Client: The target is C1q and TNF related 1, and the binder is a 64-residue minibinder.
Target sequence: LYRQNQSEKGDRGERGMQGKFGKTGVAGSRGHAGPKGQKGSVGAPGERCKSHYAAFSVGRKKPLHSNDYYQTLIFDTEFVNLYDHFNMFTGKFYCYVPGIYYFSLNVHTWNQKETYLHIMRNGVEVVILYAQVSDRSIMQSQSVMLELQEQDEVWVRLYKGERENAVFSDEYDTYITFSGHLIKYSGDP
Starting binder sequence: MERRLSDLSAEEVEKFKETARSYAEENGLEATEEDLEEILEVAVEAQVTDDDFEFLVDFRLRRR

A model of the two together, with the target as the first chain:
Amino acid sequence: LYRQNQSEKGDRGERGMQGKFGKTGVAGSRGHAGPKGQKGSVGAPGERCKSHYAAFSVGRKKPLHSNDYYQTLIFDTEFVNLYDHFNMFTGKFYCYVPGIYYFSLNVHTWNQKETYLHIMRNGVEVVILYAQVSDRSIMQSQSVMLELQEQDEVWVRLYKGERENAVFSDEYDTYITFSGHLIKYSGDP
Amino acid sequence: MERRLSDLSAEEVEKFKETARSYAEENGLEATEEDLEEILEVAVEAQVTDDDFEFLVDFRLRRR
């Protein structure tokens, strides 16, 4: 857990931006992503007319530097989130429709830093995204198909290693995205 | 790596809770003790930064 008050950003004026959007239409769209006790069990399960759809695409507009711990990559931008299967609060996709899924992770490297992330299924890393130290900042991607059972979680973490590992972003463009969708429902022949 | 809320000192826990309460007050949001405990649990497990903590606070409290 990152400690409070590190190099405090002087004034907390930036917090107002979230609050302003949150008290308008954005709050409505976020009302369906609950805490971890709501692994999508609230508001999302099995709508009768769309039982075989699952798709999300989320982004992040903030950098992240490694520390002594693995850090979950938290996303702050929502492009697609069918039935709220991706929980923006936990940073995890929760599987409600078992089947074969496609996932794609895109990041921007940070010059003079490594970039090393895991795509996780539950508590196990399944693939990595890794870029060695370079003089350039570039886009890197990793994708994988996974067969998931109901209640499986898929998420992304930044590998530990104090200040040597990072993903780049700025507040203007979305460089970091994580997306996934159902390819084949397990109940289909 | 496996940090849990119980691994924090009482002072650390209260400092995070007061940060979240201050955010809630400044933004006209209600925060119960249960809300704060849920936010902290997620934030510790995810090892979030201060900026991500603030996002989690805002997100959770507006979706009550």

Consultant: Everything here is computed, not measured: a structure prediction model supplies the poses, and the effect of each sequence change is inferred from how it scores the interface.

Client: Take E38I/Q47S/D51E first. Does this variant retain, exceed, or fall short of the predicted binding of the starting design?

Consultant: It is predicted to exceed it, so it becomes the incumbent. On binder helix 2, E38 only grazes the target's F89, while I38 packs against it. In the following loop, Q47 lies on target Y69 and Q71; S47 keeps Q71 and its side chain hydrogen-bonds to the backbone of Y70. On helix 3, D51 sits loosely near target K9 and K62, and E51 packs on K62. The longer acid may simply reach that lysine better, but the pose also changes, and three mutations made together share the credit.

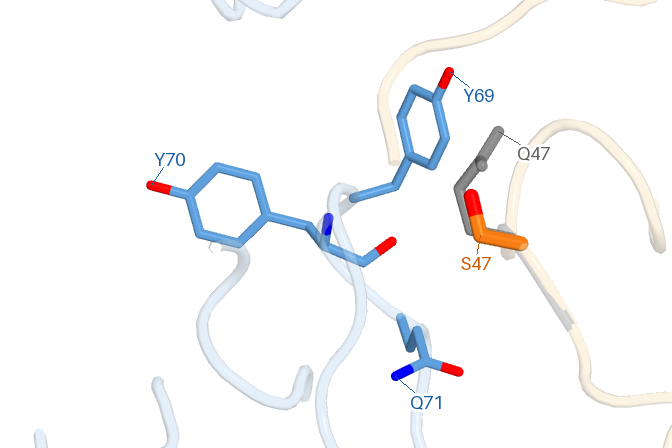
Q47S in close-up, the old binder laid onto the new pose, with the old side chain gray, the new one orange and target residues Y69, Y70 and Q71 blue. Throughout, dashed lines are the polar contacts of just the one model drawn; a bond that most other predictions lack is treated as absent in the text.

Client: Next is R3F/L56K. Does the binder bind the target better with these mutations?

Consultant: No, much worse, by prediction, and the incumbent stays. R3, in the binder's N-terminal loop, packs on target Y69. L56, on helix 3, packs on target F89. With F3 and K56 the model no longer settles on a trustworthy placement, so there are no new contacts to read. A plausible inference is that a charged lysine suits the greasy surface of F89 poorly, though this variant cannot separate K56 from F3.

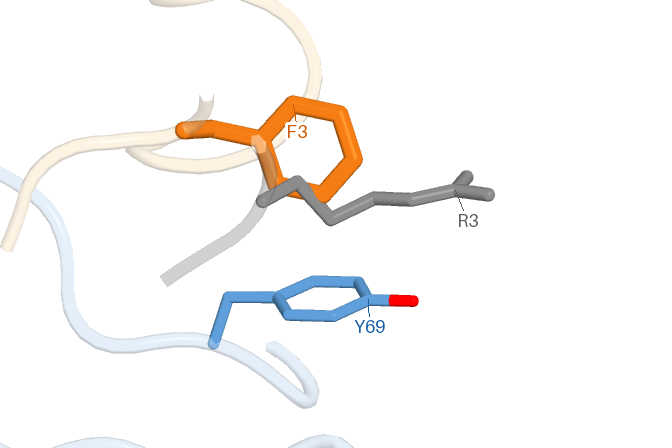
R3F in close-up, the variant laid onto the earlier design's pose, with target residue Y69.

Client: If F59Y/R63N were the only difference from the incumbent, would predicted binding remain the same?

Consultant: No, it would be expected to increase, and this variant becomes the incumbent. Both positions are on helix 3. F59 packs on target M88 and F89, and Y59 does the same, keeping an aromatic ring there while adding a polar group. R63 has no lasting contact with the target, and N63 comes only marginally near target H32. The pose changes too. These contacts are too alike to explain the gain, and the two mutations are not separated.

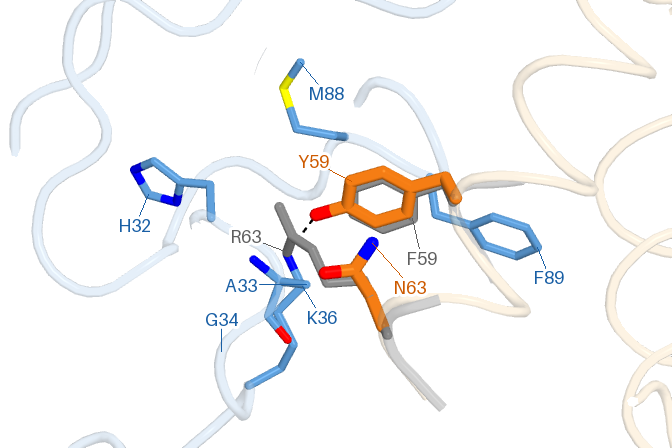
F59Y and R63N in close-up, the old binder laid onto the new pose, with target residues H32, A33, G34, K36, M88 and F89.

Client: Now E12L/T49S. Does the variant retain, exceed, or fall short of the incumbent's predicted binding?

Consultant: It is predicted to retain it, with no gain to carry forward, so the incumbent stays. Position 12, on helix 1, has no steady contact with the target as either glutamate or leucine. T49, in the loop before helix 3, lightly touches target L64 and Q71, and S49 does likewise. Serine is a slightly smaller version of threonine with the same hydroxyl group, so a small effect is unsurprising, even though the pose differs.

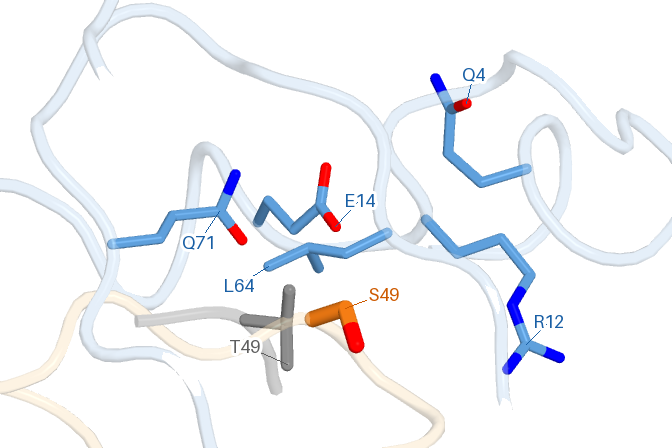
T49S in close-up, with target residues Q4, R12, E14, L64 and Q71.

Client: Does the binder bind the target better with E54R/L56Q?

Consultant: No, it is predicted to bind far worse, so the incumbent is unchanged. E54, on helix 3, has no steady target contact, and neither does R54. L56 is different: the leucine packs on target F89, and Q56 loses that contact in an altered pose. The likely inference is that a polar side chain cannot replace leucine's greasy one here. L56K also appeared in a much weaker variant, so position 56 is a suspect in both, although neither tests it alone.

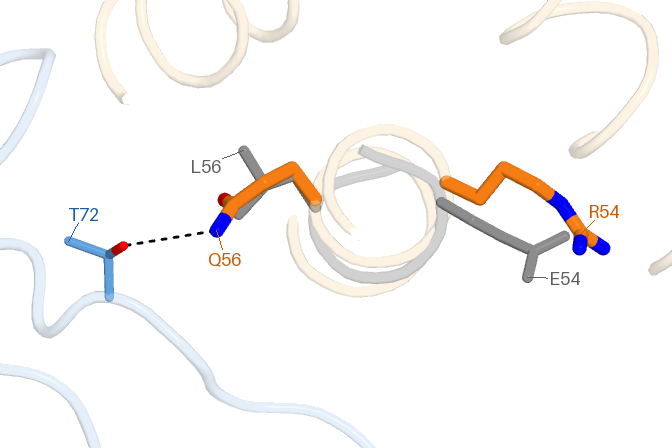
L56Q and E54R in close-up, the old binder laid onto the new pose, with target residue T72.

Client: If F16M/R60Y were the only difference from the incumbent, would predicted binding stay the same?

Consultant: No, it would be expected to increase, and the incumbent now carries both mutations. Position 16, on helix 1, has no steady target contact before or after. R60, on helix 3, packs on target F89, and so does Y60. An aromatic ring probably suits that aromatic neighbor better than arginine's charged chain. As the pose shifts, binder L56 gains packing on target I74, while S47 leaves Y69 and E51 leaves K62. F16M is not tested separately, so Y60 cannot take all the credit.

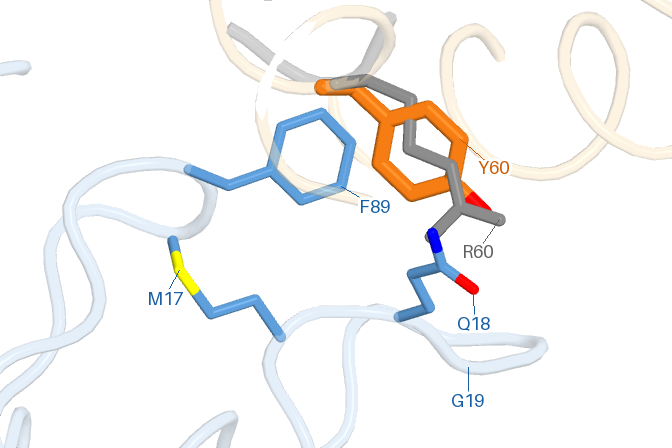
R60Y in close-up, the old binder laid onto the new pose, with target residues M17, Q18, G19 and F89.

Client: Consider S47D/D52Y/Y60L. Does it retain, exceed, or fall short of the incumbent's predicted binding?

Consultant: It is predicted to fall far short, and the incumbent stays. S47 packs on target Q71. D52, on helix 3, forms salt bridges with target R60 and K62 and packs on I74. Y60 packs on F89. The model finds no dependable placement for the variant, so the replacements' contacts are unknown. Removing D52's negative charge beside two positive target residues is a reasonable suspect, but all three positions change at once.

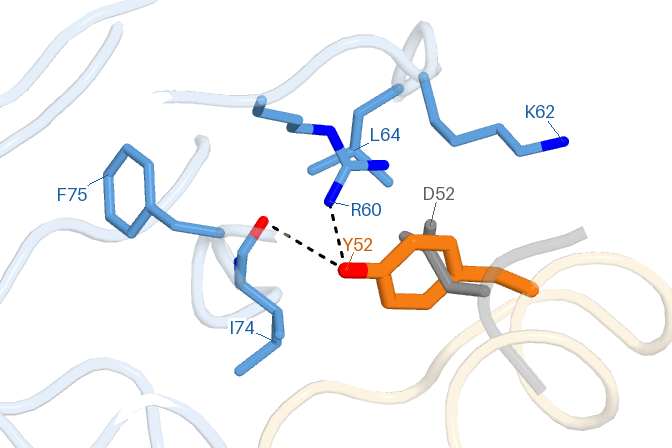
D52Y in close-up, with target residues R60, K62, L64, I74 and F75.

Client: Does the binder bind better with A46V/E51L/F55S?

Consultant: No, much worse, according to the prediction; the incumbent holds. A46, on helix 2, shares a backbone-to-backbone hydrogen bond with target T72. E51 now only brushes K62. F55, on helix 3, packs on target I74 and D76. Again the model gives no reliable pose. Serine is far smaller than phenylalanine and would probably fill less of the space beside I74, but the variant does not isolate F55S from the other two mutations.

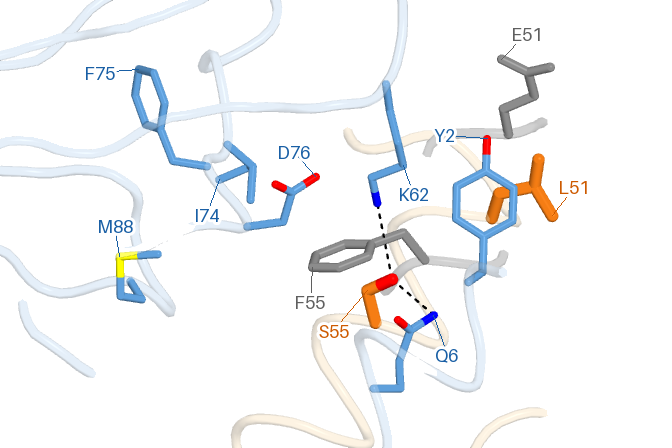
F55S and E51L in close-up, with target residues Y2, Q6, K62, I74, F75, D76 and M88.

Client: If I39Y/V42L/E51Q were the only difference from the incumbent, would predicted binding remain the same?

Consultant: No, it would be expected to decrease sharply, so nothing is carried forward. On helix 2, I39 and Y39 both pack on target F89. V42 packs on F89 and T90; L42 keeps F89 but swaps T90 for M17 and F21. Q51 gains much more than E51 had: a hydrogen bond from its own backbone to K62, a side-chain bond to the backbone of H65, another bond to Q71, and packing on L64. Yet the shifted pose loses A46's backbone bond to T72, I38's packing on F89 and S47's packing on Q71. The gains elsewhere do not rescue it, and the contacts alone don't settle why.

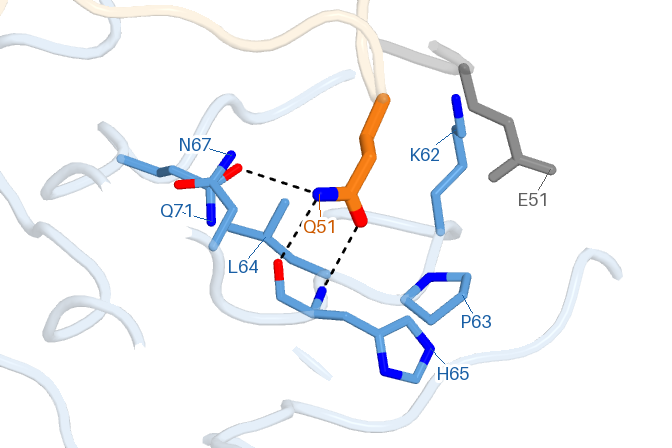
E51Q in close-up, with target residues K62, P63, L64, H65, N67 and Q71.

Client: What about D52Q/Y60L: does it retain, exceed, or fall short of the incumbent's predicted binding?

Consultant: It is predicted to fall far short, leaving the incumbent in place. D52's salt bridges with target R60 and K62 disappear; Q52 still packs on R60 and I74, but is uncharged. L60 keeps F89 and adds F21, so it does not lack greasy contact. Binder E51 gains packing on K62, while L56 loses I74. The lost charge pairing is a sensible inference for the drop, with Y60L as a possible contributor.

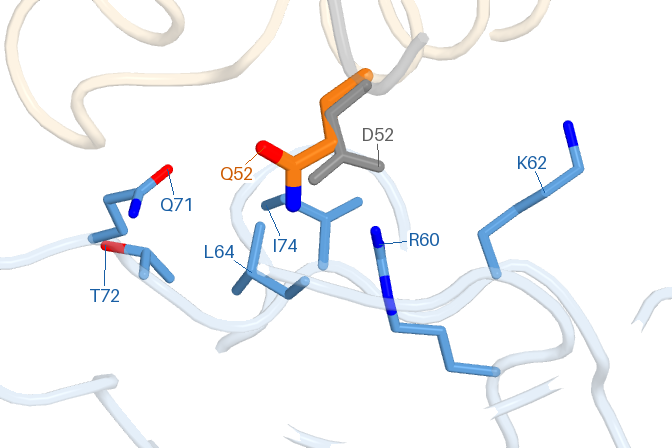
D52Q in close-up, with target residues R60, K62, L64, Q71, T72 and I74.

Client: Does the binder bind the target better with D52Y/Y60N?

Consultant: No, the prediction is again far worse, and the incumbent stays. Y52 packs on target R60, K62, I74 and D76 and hydrogen-bonds to D76, so it touches more residues than D52 but cannot supply the negative charge. E51 does form a salt bridge with K62, evidently without making up the difference. N60 still packs on F89, but has no aromatic ring, and L56 loses I74. Either mutation could be responsible.

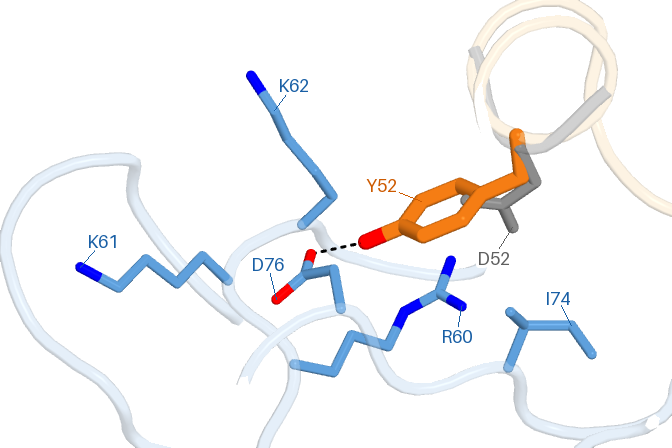
D52Y in close-up, the old binder laid onto the new pose, with target residues R60, K61, K62, I74 and D76.

Client: If M16L/I38E/E41R were the only difference from the incumbent, would predicted binding remain the same?

Consultant: Yes, it would be expected to remain about the same, and the incumbent is kept. Positions 16 and 41, on helices 1 and 2, have no steady target contact with either residue. I38 packs on target F89, and so does E38 in the slightly shifted pose. That shared contact may be why position 38 appears tolerant, and it argues against giving isoleucine much credit for the first gain.

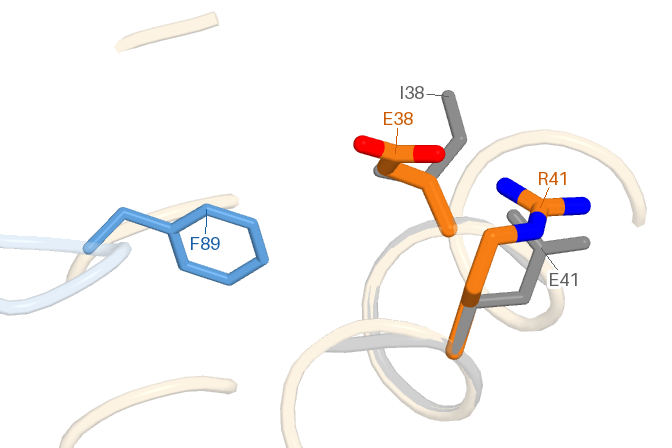
I38E and E41R in close-up, the old binder laid onto the new pose, with target residue F89.

Client: Turn to Y60S/R64T. Does the variant retain, exceed, or fall short of the incumbent's predicted binding?

Consultant: It is predicted to fall short, though less drastically than the D52 variants, so the incumbent remains. S60 still packs on target F89, but it is small and lacks tyrosine's ring, which probably makes it a poorer partner. At the C-terminal end, R64 has no steady target contact, whereas T64 packs on target K20. That added contact does not prevent the loss, and the mutations are not separated.

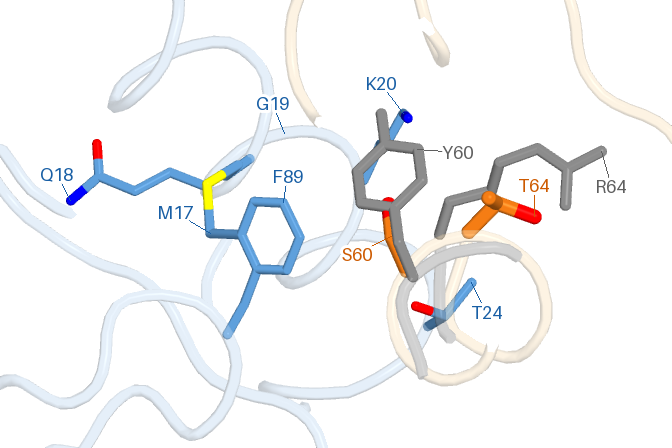
R64T and Y60S in close-up, with target residues M17, Q18, G19, K20, T24 and F89.

Client: Does the binder bind better with I38E/Y59H/Y60R?

Consultant: No, far worse by prediction, and the incumbent stands. I38 and Y60 pack on target F89, and Y59 packs on both M88 and F89. The variant has no placement the model trusts, so its contacts cannot be compared. Since I38E sits in a variant that holds steady, suspicion falls more on losing the two tyrosines, though their effects remain entangled.

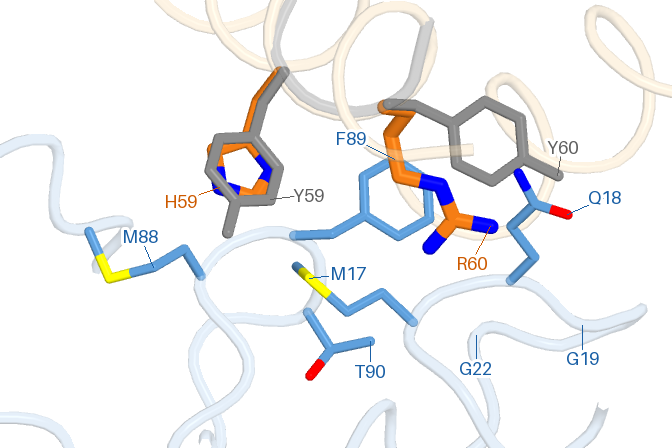
Y59H and Y60R in close-up, the variant laid onto the earlier design's pose, with target residues M17, Q18, G19, G22, M88, F89 and T90.

Client: If E2A/E41Q were the only difference from the incumbent, would predicted binding remain the same?

Consultant: Yes, it would be expected to stay about the same, so the incumbent is unchanged. Position 2, in the N-terminal loop, and position 41, on helix 2, have no steady target contact before or after. Removing two negative charges there probably matters little because neither side chain is engaged with the target.

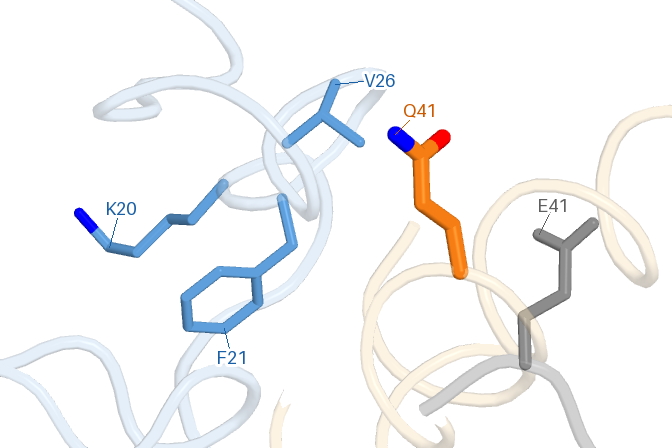
E41Q in close-up, with target residues K20, F21 and V26.

Client: And V48L/F55Y: does it retain, exceed, or fall short of the incumbent's predicted binding?

Consultant: It is predicted to fall short, and the incumbent stays. V48, in the loop before helix 3, barely reaches target I74, while L48 packs on it. Y55 keeps F55's packing on I74 and D76, and its side chain adds a hydrogen bond to the backbone of F75. Meanwhile, D52 and L56 lose their packing on I74. The larger side chains may be crowding those neighbors, but the two mutations cannot be told apart.

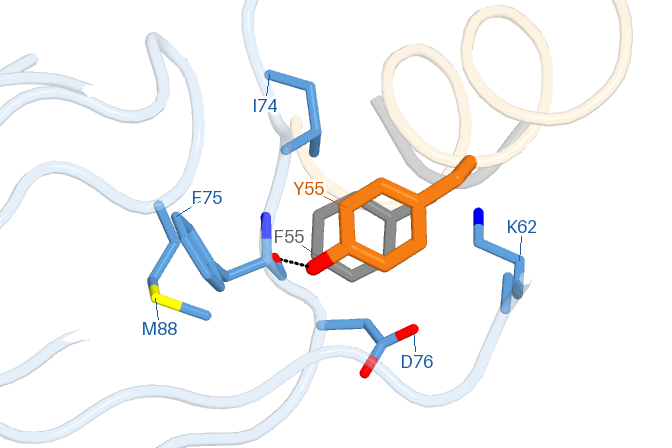
F55Y in close-up, with target residues K62, I74, F75, D76 and M88.

Client: Which design is the overall best, and what does this target want from a binder?

Consultant: The best is the incumbent set by F16M/R60Y, which also carries E38I/Q47S/D51E and F59Y/R63N. It is predicted to bind far better than the starting design.
Final binder sequence: MERRLSDLSAEEVEKMKETARSYAEENGLEATEEDLEIILEVAVEASVTDEDFEFLVDYYLRNR

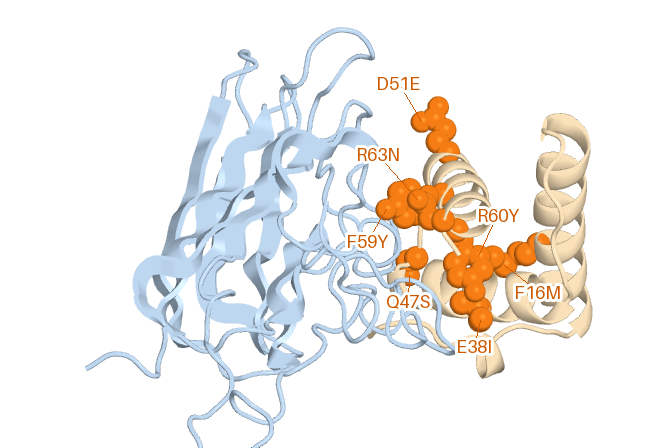
The whole final complex, with the target pale blue, the binder pale orange and the side chains that differ from the start shown as orange spheres.

Consultant: The predictions favor a greasy, partly aromatic helix 3 facing the target's I74, M88 and F89. Position 56 wants leucine: both polar or charged replacements sit in much weaker variants. Position 60 favors tyrosine, since leucine, asparagine, serine and arginine all accompany losses, always alongside other mutations. An aromatic ring also looks suitable at 59, where phenylalanine and tyrosine both work and histidine appears only in a failed bundle. F55 is best left alone, as serine and even tyrosine come with losses.

Beside that surface, the target's R60 and K62 call for a negative charge. Keep aspartate at 52; glutamine and tyrosine both come with large losses, though never without a change at 60. On helix 2, I39, V42 and A46 are sensible to preserve, the last for its backbone bond to T72, but the evidence there comes from bundles. Serine suits position 47 in the best design, without being proven alone.

Positions 2, 12, 16, 38, 41 and 49 look more forgiving. Above all, avoid trading the D52 charge pairing or the packing around F89 and I74 for extra contacts elsewhere: several variants gain contacts and are still predicted to bind worse.